A minibinder for a plant trafficking protein particle complex subunit

On one helix of our target sits a phenylalanine, an aromatic ring at the surface of the protein, with acidic side chains farther along the same helix. The target is a trafficking protein particle complex subunit from flowering plants (Mesangiospermae), and its partner was a designed helical minibinder of 90 residues. Nothing here was tested in an assay: every structure and every effect on binding was predicted by a model.

Here is the target sequence: MASTACFIIVSRNDIPIYEAEVGSAVKEEAAHQHQFILHAALDIVQDLAWTTSAMFLKAVDRFNDLVVSVYVTAGHTRLMLLHDSRNEDGIKSFFQEVHELYIKILLNPLYLPGSRITSSHFDTKVRALARKYL

And here is the starting binder: DEEDEEELEELKELKKKAERLLRRIRREAARAEDPEDRRRLENLIRLVEVLATAIARAIRNPRARRRRYKFVIRFYRNIRDLFEEFRRNQ

A model of the two together, with the target as the first chain:
Amino acid sequence: MASTACFIIVSRNDIPIYEAEVGSAVKEEAAHQHQFILHAALDIVQDLAWTTSAMFLKAVDRFNDLVVSVYVTAGHTRLMLLHDSRNEDGIKSFFQEVHELYIKILLNPLYLPGSRITSSHFDTKVRALARKYL
Amino acid sequence: DEEDEEELEELKELKKKAERLLRRIRREAARAEDPEDRRRLENLIRLVEVLATAIARAIRNPRARRRRYKFVIRFYRNIRDLFEEFRRNQ
């Protein structure tokens, strides 16, 4: 299980809509720094989008022993993870299952796309998936 | 336009501030005897390096500038405040 795992969802307009610190060695005071690192990687993701159609980007940036992994949806929402996980297949499975959860939120006609995700059910499921896969 | 030019000038000033902050943190890291203090200062150095890259991209790319302008200012302030807190606790 990854010691560090900071997960965010960023709208197509680069606005964060969900954040969770989900690693086994959670340091809450570091959460803002992790989010800054992830936000800075958005420019790299944009550059890579010109060179590949792949949704899963395994390693778009590195910070010390941490890797930035990204999953880009068809609607240009970015699922982003800063982590030290050794389980590459697990990271991809995590993104795929969180993407399915996100699609269910989008299918709710009361949810305005691009707004914050405030569902505690979603948060609970994301954290469970992180424990399962990361 | 006039807003874009003002933001660009502020980003250039922020770049200078980040470079000065980096030099200050590096001087403290070079003097640190406690291994935990060294690790914490080295982490701040890495954060300033990420910030400097983000500022440079915002200076170079006008579209990125509008999206990143507030973010890089907040990022700089966060690192500066962490470093000043470190110094006060010495």

That ring is the target's Phe36. At the start, the binder's third helix surrounded it with Phe71, Arg74, Phe75 and Asn78, while Arg67 and Arg68 formed salt bridges with the target's Asp14. From the binder's second helix, Arg46, Leu47 and Val50 leaned against another target ring, Phe63, located on a strand.

A script chose the edits, which always refer to binder positions. Each variant was built on the best design so far and compared with it, and its edits were kept only if it came out ahead.

We began with Phe75Leu+Asn78Phe, and the predicted verdict was a loss. Leu75 still touched the target's Phe36, and Phe78 extended its position's reach to the target's His32 and Gln33. However, the binder's Arg68 lost its salt bridge to the target's Asp14. The smaller leucine may have covered the ring less well, but with two edits together we could not assign the cost.

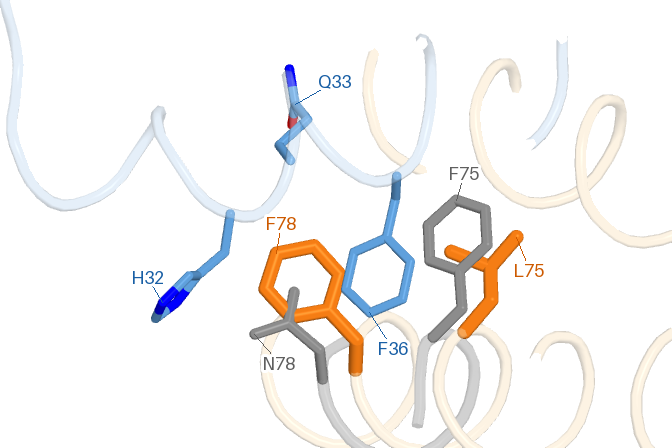
Phe75Leu+Asn78Phe beside the target's His32, Gln33 and Phe36, with old side chains in gray, new ones in orange and target residues in blue. Dashes in these pictures mark polar contacts in a single prediction; the discussion ignores those that don't recur across predictions.

As a result of Phe75Tyr, predicted affinity fell sharply. The original phenylalanine had rested against the target's Phe36, whereas with tyrosine the model could not place the binder reliably. Tyrosine adds only a hydroxyl, so I would infer that this spot lacked the room or the hydrogen-bond partner for it.

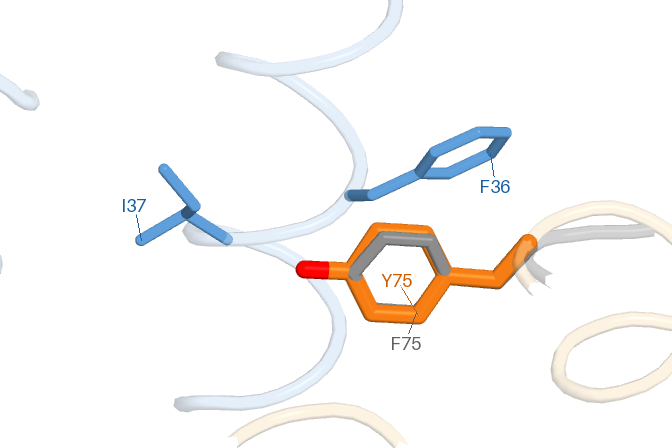
Phe75Tyr with the target's Phe36 and Ile37.

For Phe75Val, the computation gave much weaker binding, again without a dependable binding geometry. Valine is hydrophobic, but it is short and branches close to the backbone. It probably could not stand in for a broad ring against the target's Phe36.

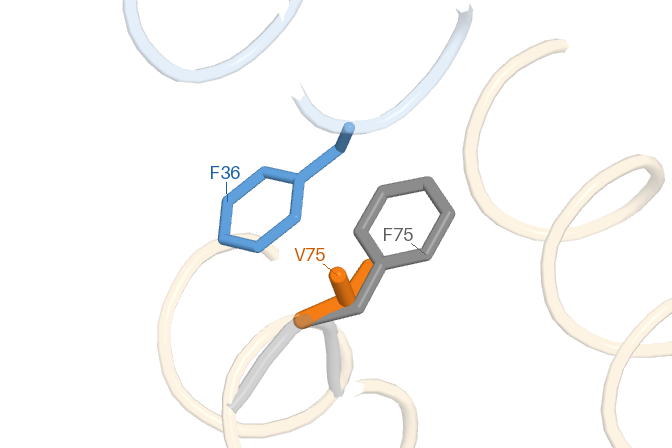
Phe75Val, laid onto the earlier design's pose, with the target's Phe36.

Variant Asn43Ser behaved in the model as a severely compromised binder. Asn43, on the second helix, had made a hydrogen bond to the target's Gln33, and with serine the whole arrangement became uncertain. The shorter side chain may have given up a link that this particular design depended on.

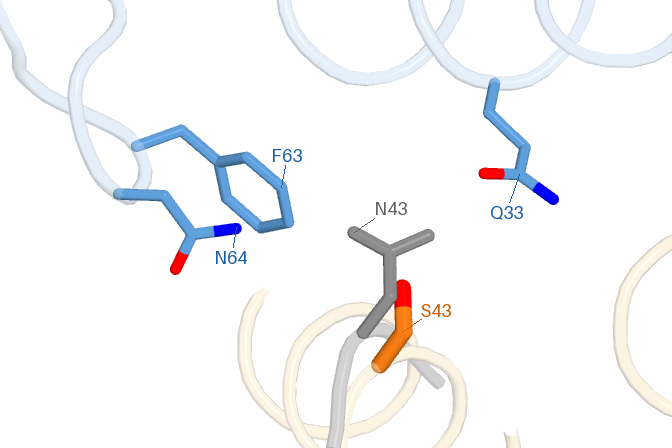
Asn43Ser with the target's Gln33, Phe63 and Asn64.

The predicted verdict on Arg68Ile+Phe75Tyr was a heavy loss, and no trustworthy complex emerged. Arg68 had paired with the target's Asp14 and Asp43, which an uncharged isoleucine cannot do. But Phe75Tyr had already done comparable damage alone, so we learned little about position 68 itself.

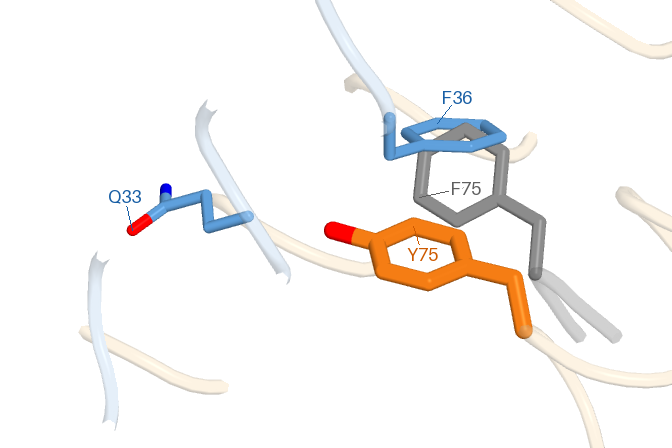
The Phe75Tyr edit of this pair, with the target's Gln33 and Phe36.

With Ala64Arg+Asn78Phe, predicted affinity rose greatly. Ala64, on the third helix, had only grazed the target's Asp43. Arginine reached the target's Asp14 and formed a salt bridge, while the binder's Arg68 let go of that same aspartate. Phe78 lay across the target's His32, Gln33 and Phe36, where asparagine had met Phe36 alone.

Both edits made chemical sense, with a positive charge facing an acidic patch and a ring covering more of a helix. Still, neither was tried alone, and Phe78 had also appeared in a losing pair, so the credit belonged to the combination. This became the best design so far, and both edits were carried forward.

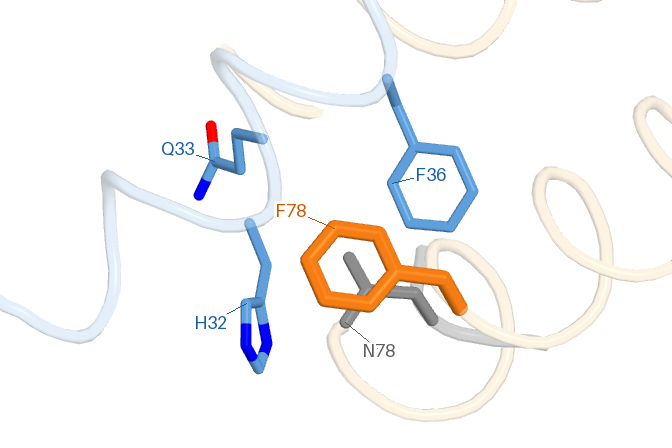
The Asn78Phe edit of this pair, with the target's His32, Gln33 and Phe36.

Computed for Phe71Ala+Phe75Trp was far weaker binding. Phe71 had spanned the target's Phe36, His39 and Ala40, but alanine only brushed His39. Trp75 kept Phe36 and added the target's His32 and Gln35.

The surroundings shifted too. The binder's Leu47 and Val50 now met the target's Phe36, while its Arg74 left that ring, its Arg64 lost the bridge to the target's Asp14, and its Arg67 lost a hydrogen bond to the backbone of the target's Asn13. A bigger ring in one place apparently did not replace a missing ring in another.

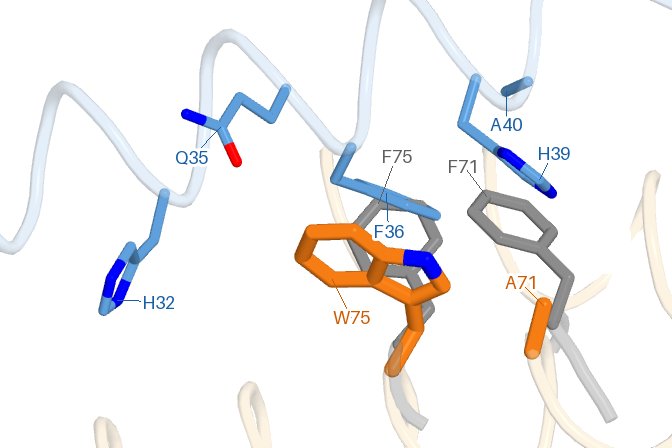
Phe71Ala+Phe75Trp with the target's His32, Gln35, Phe36, His39 and Ala40.

Variant Leu47Glu was modelled as a badly weakened binder, with no settled position on the target. Leucine had nestled among the target's Gln33, Ile37 and Phe63. Putting a carboxylate into that largely nonpolar setting would probably strip it of water without offering a countercharge.

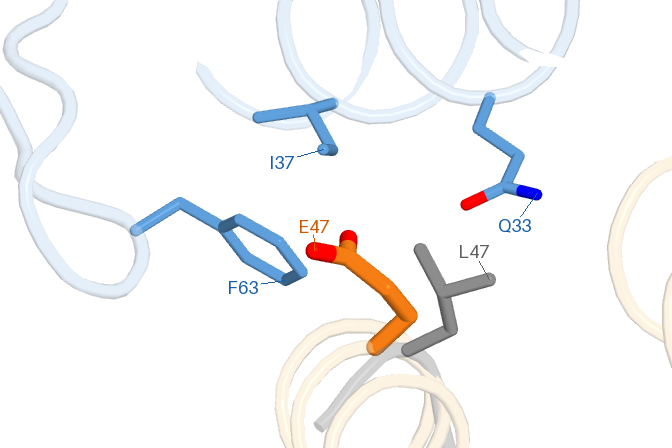
Leu47Glu, laid onto the earlier design's pose, with the target's Gln33, Ile37 and Phe63.

For Arg63Asp+Phe75Leu, the predicted verdict was a large loss, and the docking became unreliable. The binder's Arg63 had made no lasting contact, while Phe75 had touched the target's Phe36. Leucine at 75 had been part of a losing variant before. An aspartate might also have been repelled by the acidic target surface, but the two effects could not be separated.

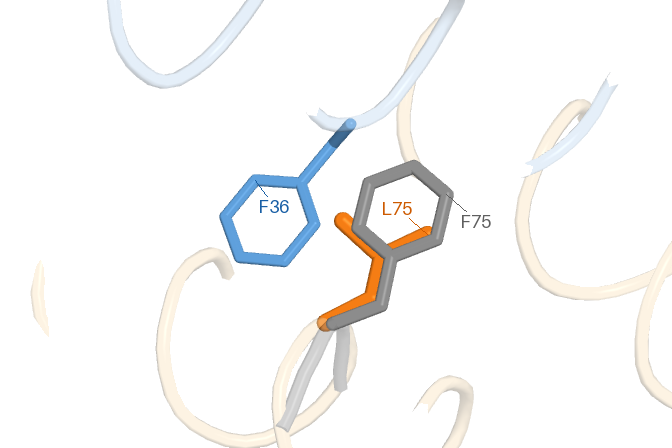
The Phe75Leu edit of this pair, with the target's Phe36.

After Arg63Val, predicted affinity held about level. Neither arginine nor valine at this third-helix position engaged the target consistently. The positive charge there therefore seemed dispensable, although that did not tell us whether a negative one was harmless. With no gain, Arg63 stayed.

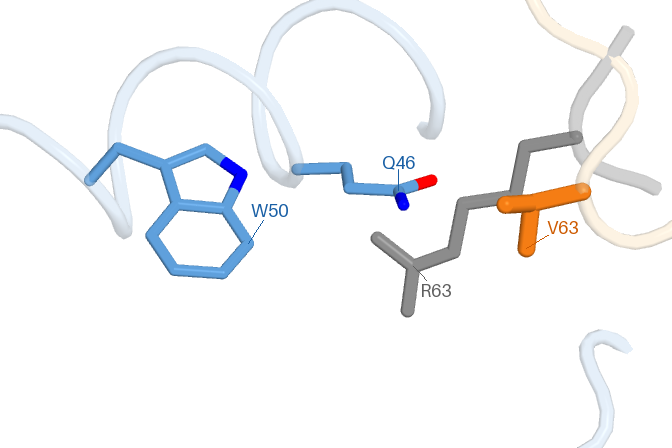
Arg63Val with the target's Gln46 and Trp50.

The computation for Arg74His+Phe78Ser gave much weaker binding and no credible placement. Arg74 had lain against the target's Phe36, and Phe78 had covered the target's His32, Gln33 and Phe36. Shortening both side chains, and making one small and polar, plausibly left that stretch of helix uncovered.

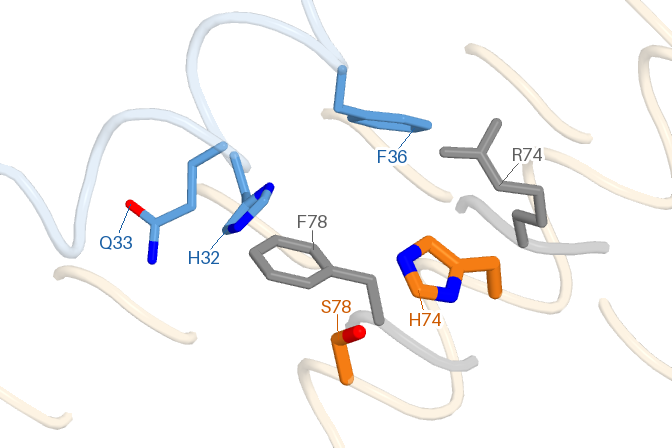
Arg74His+Phe78Ser with the target's His32, Gln33 and Phe36.

Variant Val50Lys behaved in the model as an improved binder. Valine had simply touched the target's Phe63. Lysine kept that contact and added a salt bridge to the target's Asp61 and a hydrogen bond to the backbone of the target's Arg62. It likely suited the strand because its hydrocarbon stem could lie along the ring while its charged tip reached polar partners.

On the third helix, Arg64 moved from the target's Asp14 to Asp43 and Asp47, Arg68 regained Asp14, and Arg67 lost its bond to the target's Asn13 backbone. Lys50 joined the best design so far.

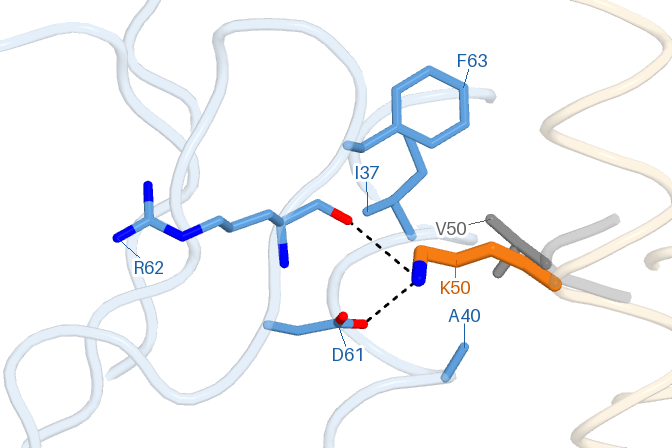
Val50Lys with the target's Ile37, Ala40, Asp61, Arg62 and Phe63.

The predicted verdict on Leu47Gly+Phe71Asn was a steep loss, with the binder's location left in doubt. The pair removed the leucine that met the target's Ile37 and Phe63, along with the ring over the target's Phe36, His39 and Ala40. Each helix thus gave up a hydrophobic contact, and glycine may also have loosened the second helix.

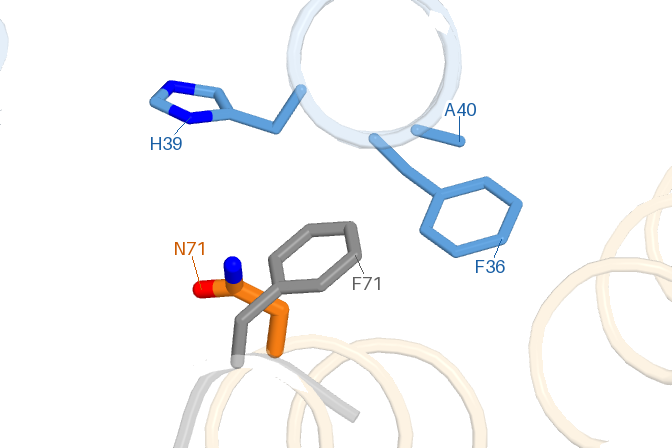
The Phe71Asn edit of this pair, with the target's Phe36, His39 and Ala40.

As a result of Arg46Tyr+Arg57Lys, predicted affinity dropped a long way. By now Arg46 had been touching the target's Phe63 and hydrogen bonding to its Asn64. Tyrosine kept Phe63 but traded Asn64 for the backbone of the target's Arg62. Lys57 stayed against the target's Asp43 and gained a salt bridge to its Asp47.

Meanwhile, the binder's Leu47 and Lys50 both came off the target's Phe63, and its Asn43 lost the bond to the target's Gln33. Perhaps the rigid tyrosine displaced its neighbours, though it was not tested alone.

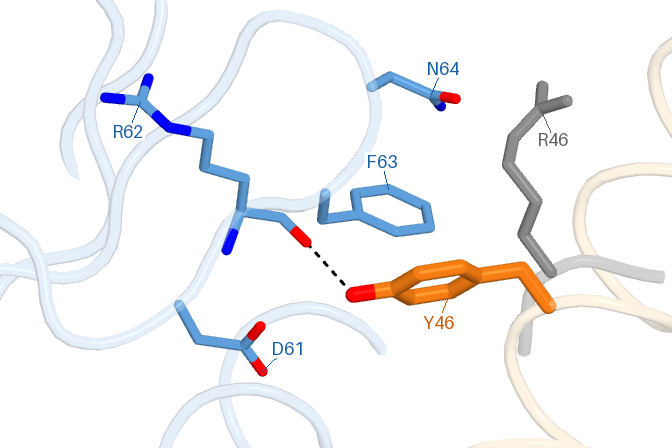
The Arg46Tyr edit of this pair, with the target's Asp61, Arg62, Phe63 and Asn64.

Computed for Arg74Tyr+Phe78Thr was greatly weakened binding. Tyr74 hydrogen bonded to the target's His32 instead of resting on Phe36, and Thr78 kept only a faint touch on His32. The binder's Lys50 and Leu51 picked up the target's Phe36, but its Phe71 lost the target's Ala40 and its Asn43 lost the target's Phe63. The new hydrogen bond seemed a poor exchange for broad coverage of the helix.

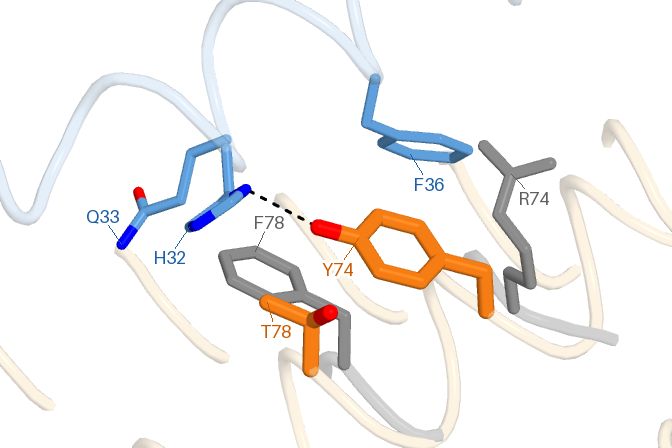
Arg74Tyr+Phe78Thr with the target's His32, Gln33 and Phe36.

Variant Asn43Ser+Arg46Gln came out of the model as a stronger binder. Ser43 gave up the hydrogen bond to the target's Gln33 but retained the contact with Phe63 and the bond to Asn64 that asparagine had by then acquired. Gln46 stayed against the target's Phe63 and bonded to Asn64, now including its backbone.

Remember that Asn43Ser alone had fared very badly in the starting design. Here it had a different neighbour and an interface changed by earlier edits, either of which might have made the Gln33 bond expendable. The contacts did not fully explain the gain. Both edits entered the best design so far.

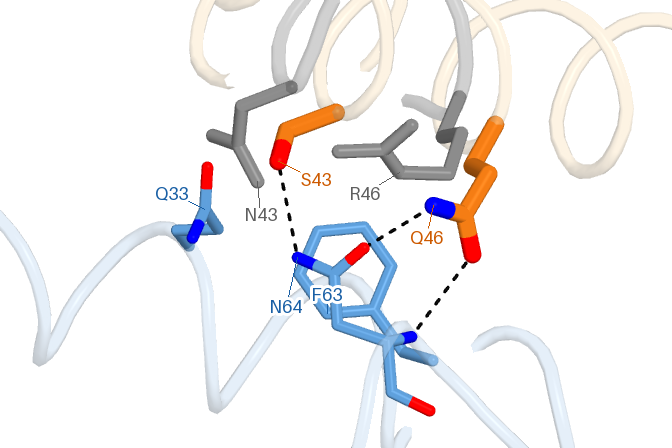
Asn43Ser+Arg46Gln with the target's Gln33, Phe63 and Asn64.

For Thr53Arg+Ala54Asn, the predicted verdict was neutral. Neither second-helix position had engaged the target steadily before. Now Arg53 formed salt bridges to the target's Asp43 and Asp61 and touched its Ile44, Asn54 hydrogen bonded to Asp43, and both bonded to the backbone of the target's Ala40.

Elsewhere, the binder's Arg64 and Arg68 gained hydrogen bonds, but its Arg67 lost the bridge to the target's Asp14. That loss, and the cost of taking polar groups out of water, may have offset the additions. The pair was not kept.

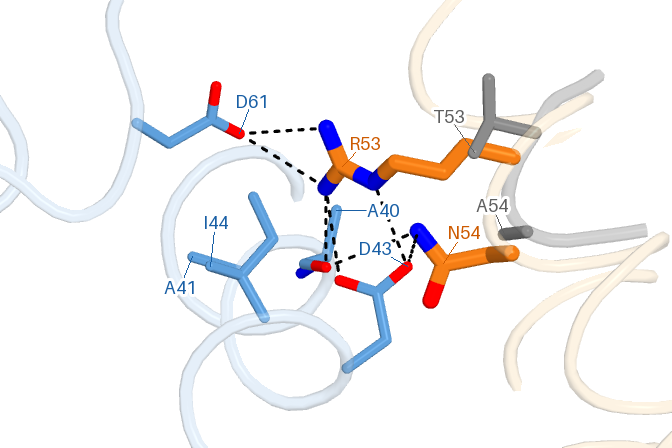
Thr53Arg+Ala54Asn with the target's Ala40, Ala41, Asp43, Ile44 and Asp61.

With Lys50Asp+Phe78Leu, predicted affinity decreased sharply, and the model found no convincing fit. Aspartate put a negative charge where lysine had paired with the target's Asp61, and leucine removed the ring over the target's His32, Gln33 and Phe36. Charge repulsion was a plausible cause, but either edit could have contributed.

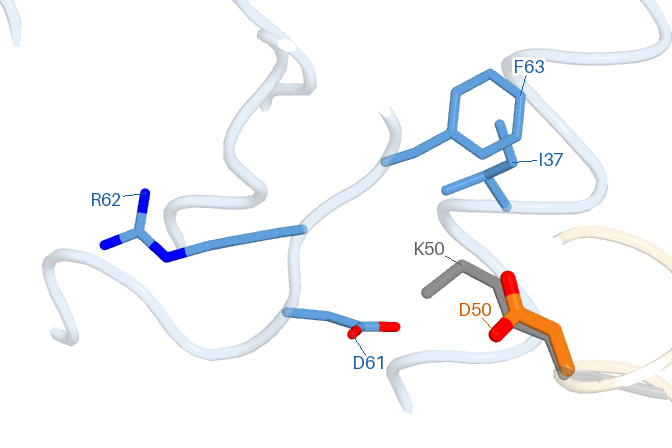
The Lys50Asp edit of this pair, laid onto the earlier design's pose, with the target's Ile37, Asp61, Arg62 and Phe63.

The best design overall therefore carried Asn43Ser+Arg46Gln+Val50Lys+Ala64Arg+Asn78Phe. It was predicted to bind far better than the start, and the model was confident of its interface.

Here is its sequence: DEEDEEELEELKELKKKAERLLRRIRREAARAEDPEDRRRLESLIQLVEKLATAIARAIRNPRRRRRRYKFVIRFYRFIRDLFEEFRRNQ

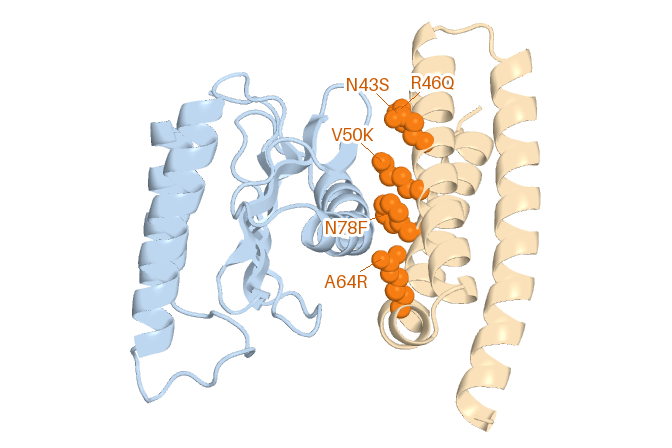
The whole final complex, with the target in pale blue, the binder in pale orange and the side chains that differ from the start as orange spheres.

So what does this target want from a binder? Around its Phe36, the predictions favored phenylalanines at binder positions 71, 75 and 78, with Arg74 alongside. The evidence was most direct at 75, where tyrosine and valine each cost a great deal. The other positions were changed only in pairs.

Around the target's Phe63, the predictions favored a hydrophobic leucine at binder position 47 and a long, positive lysine at 50, reaching the target's Asp61. Serine at 43 and glutamine at 46 suited the target's Asn64, but only as a pair and in the later design. Binder arginines at 64, 67 and 68 faced the acidic patch formed by the target's Asp14, Asp43 and Asp47, with Arg57 also against Asp43. The binder's Glu85 remained close to the target's Glu29, a like-charge pairing that no variant tested.

The predictions argued against shrinking the rings around the target's Phe36, against an acid at binder position 47, and probably against one at 50. They also showed no benefit from the extra polar contacts at 53 and 54. What they favored was close nonpolar coverage of the target's two phenylalanines, with positive side chains reaching the neighbouring aspartates.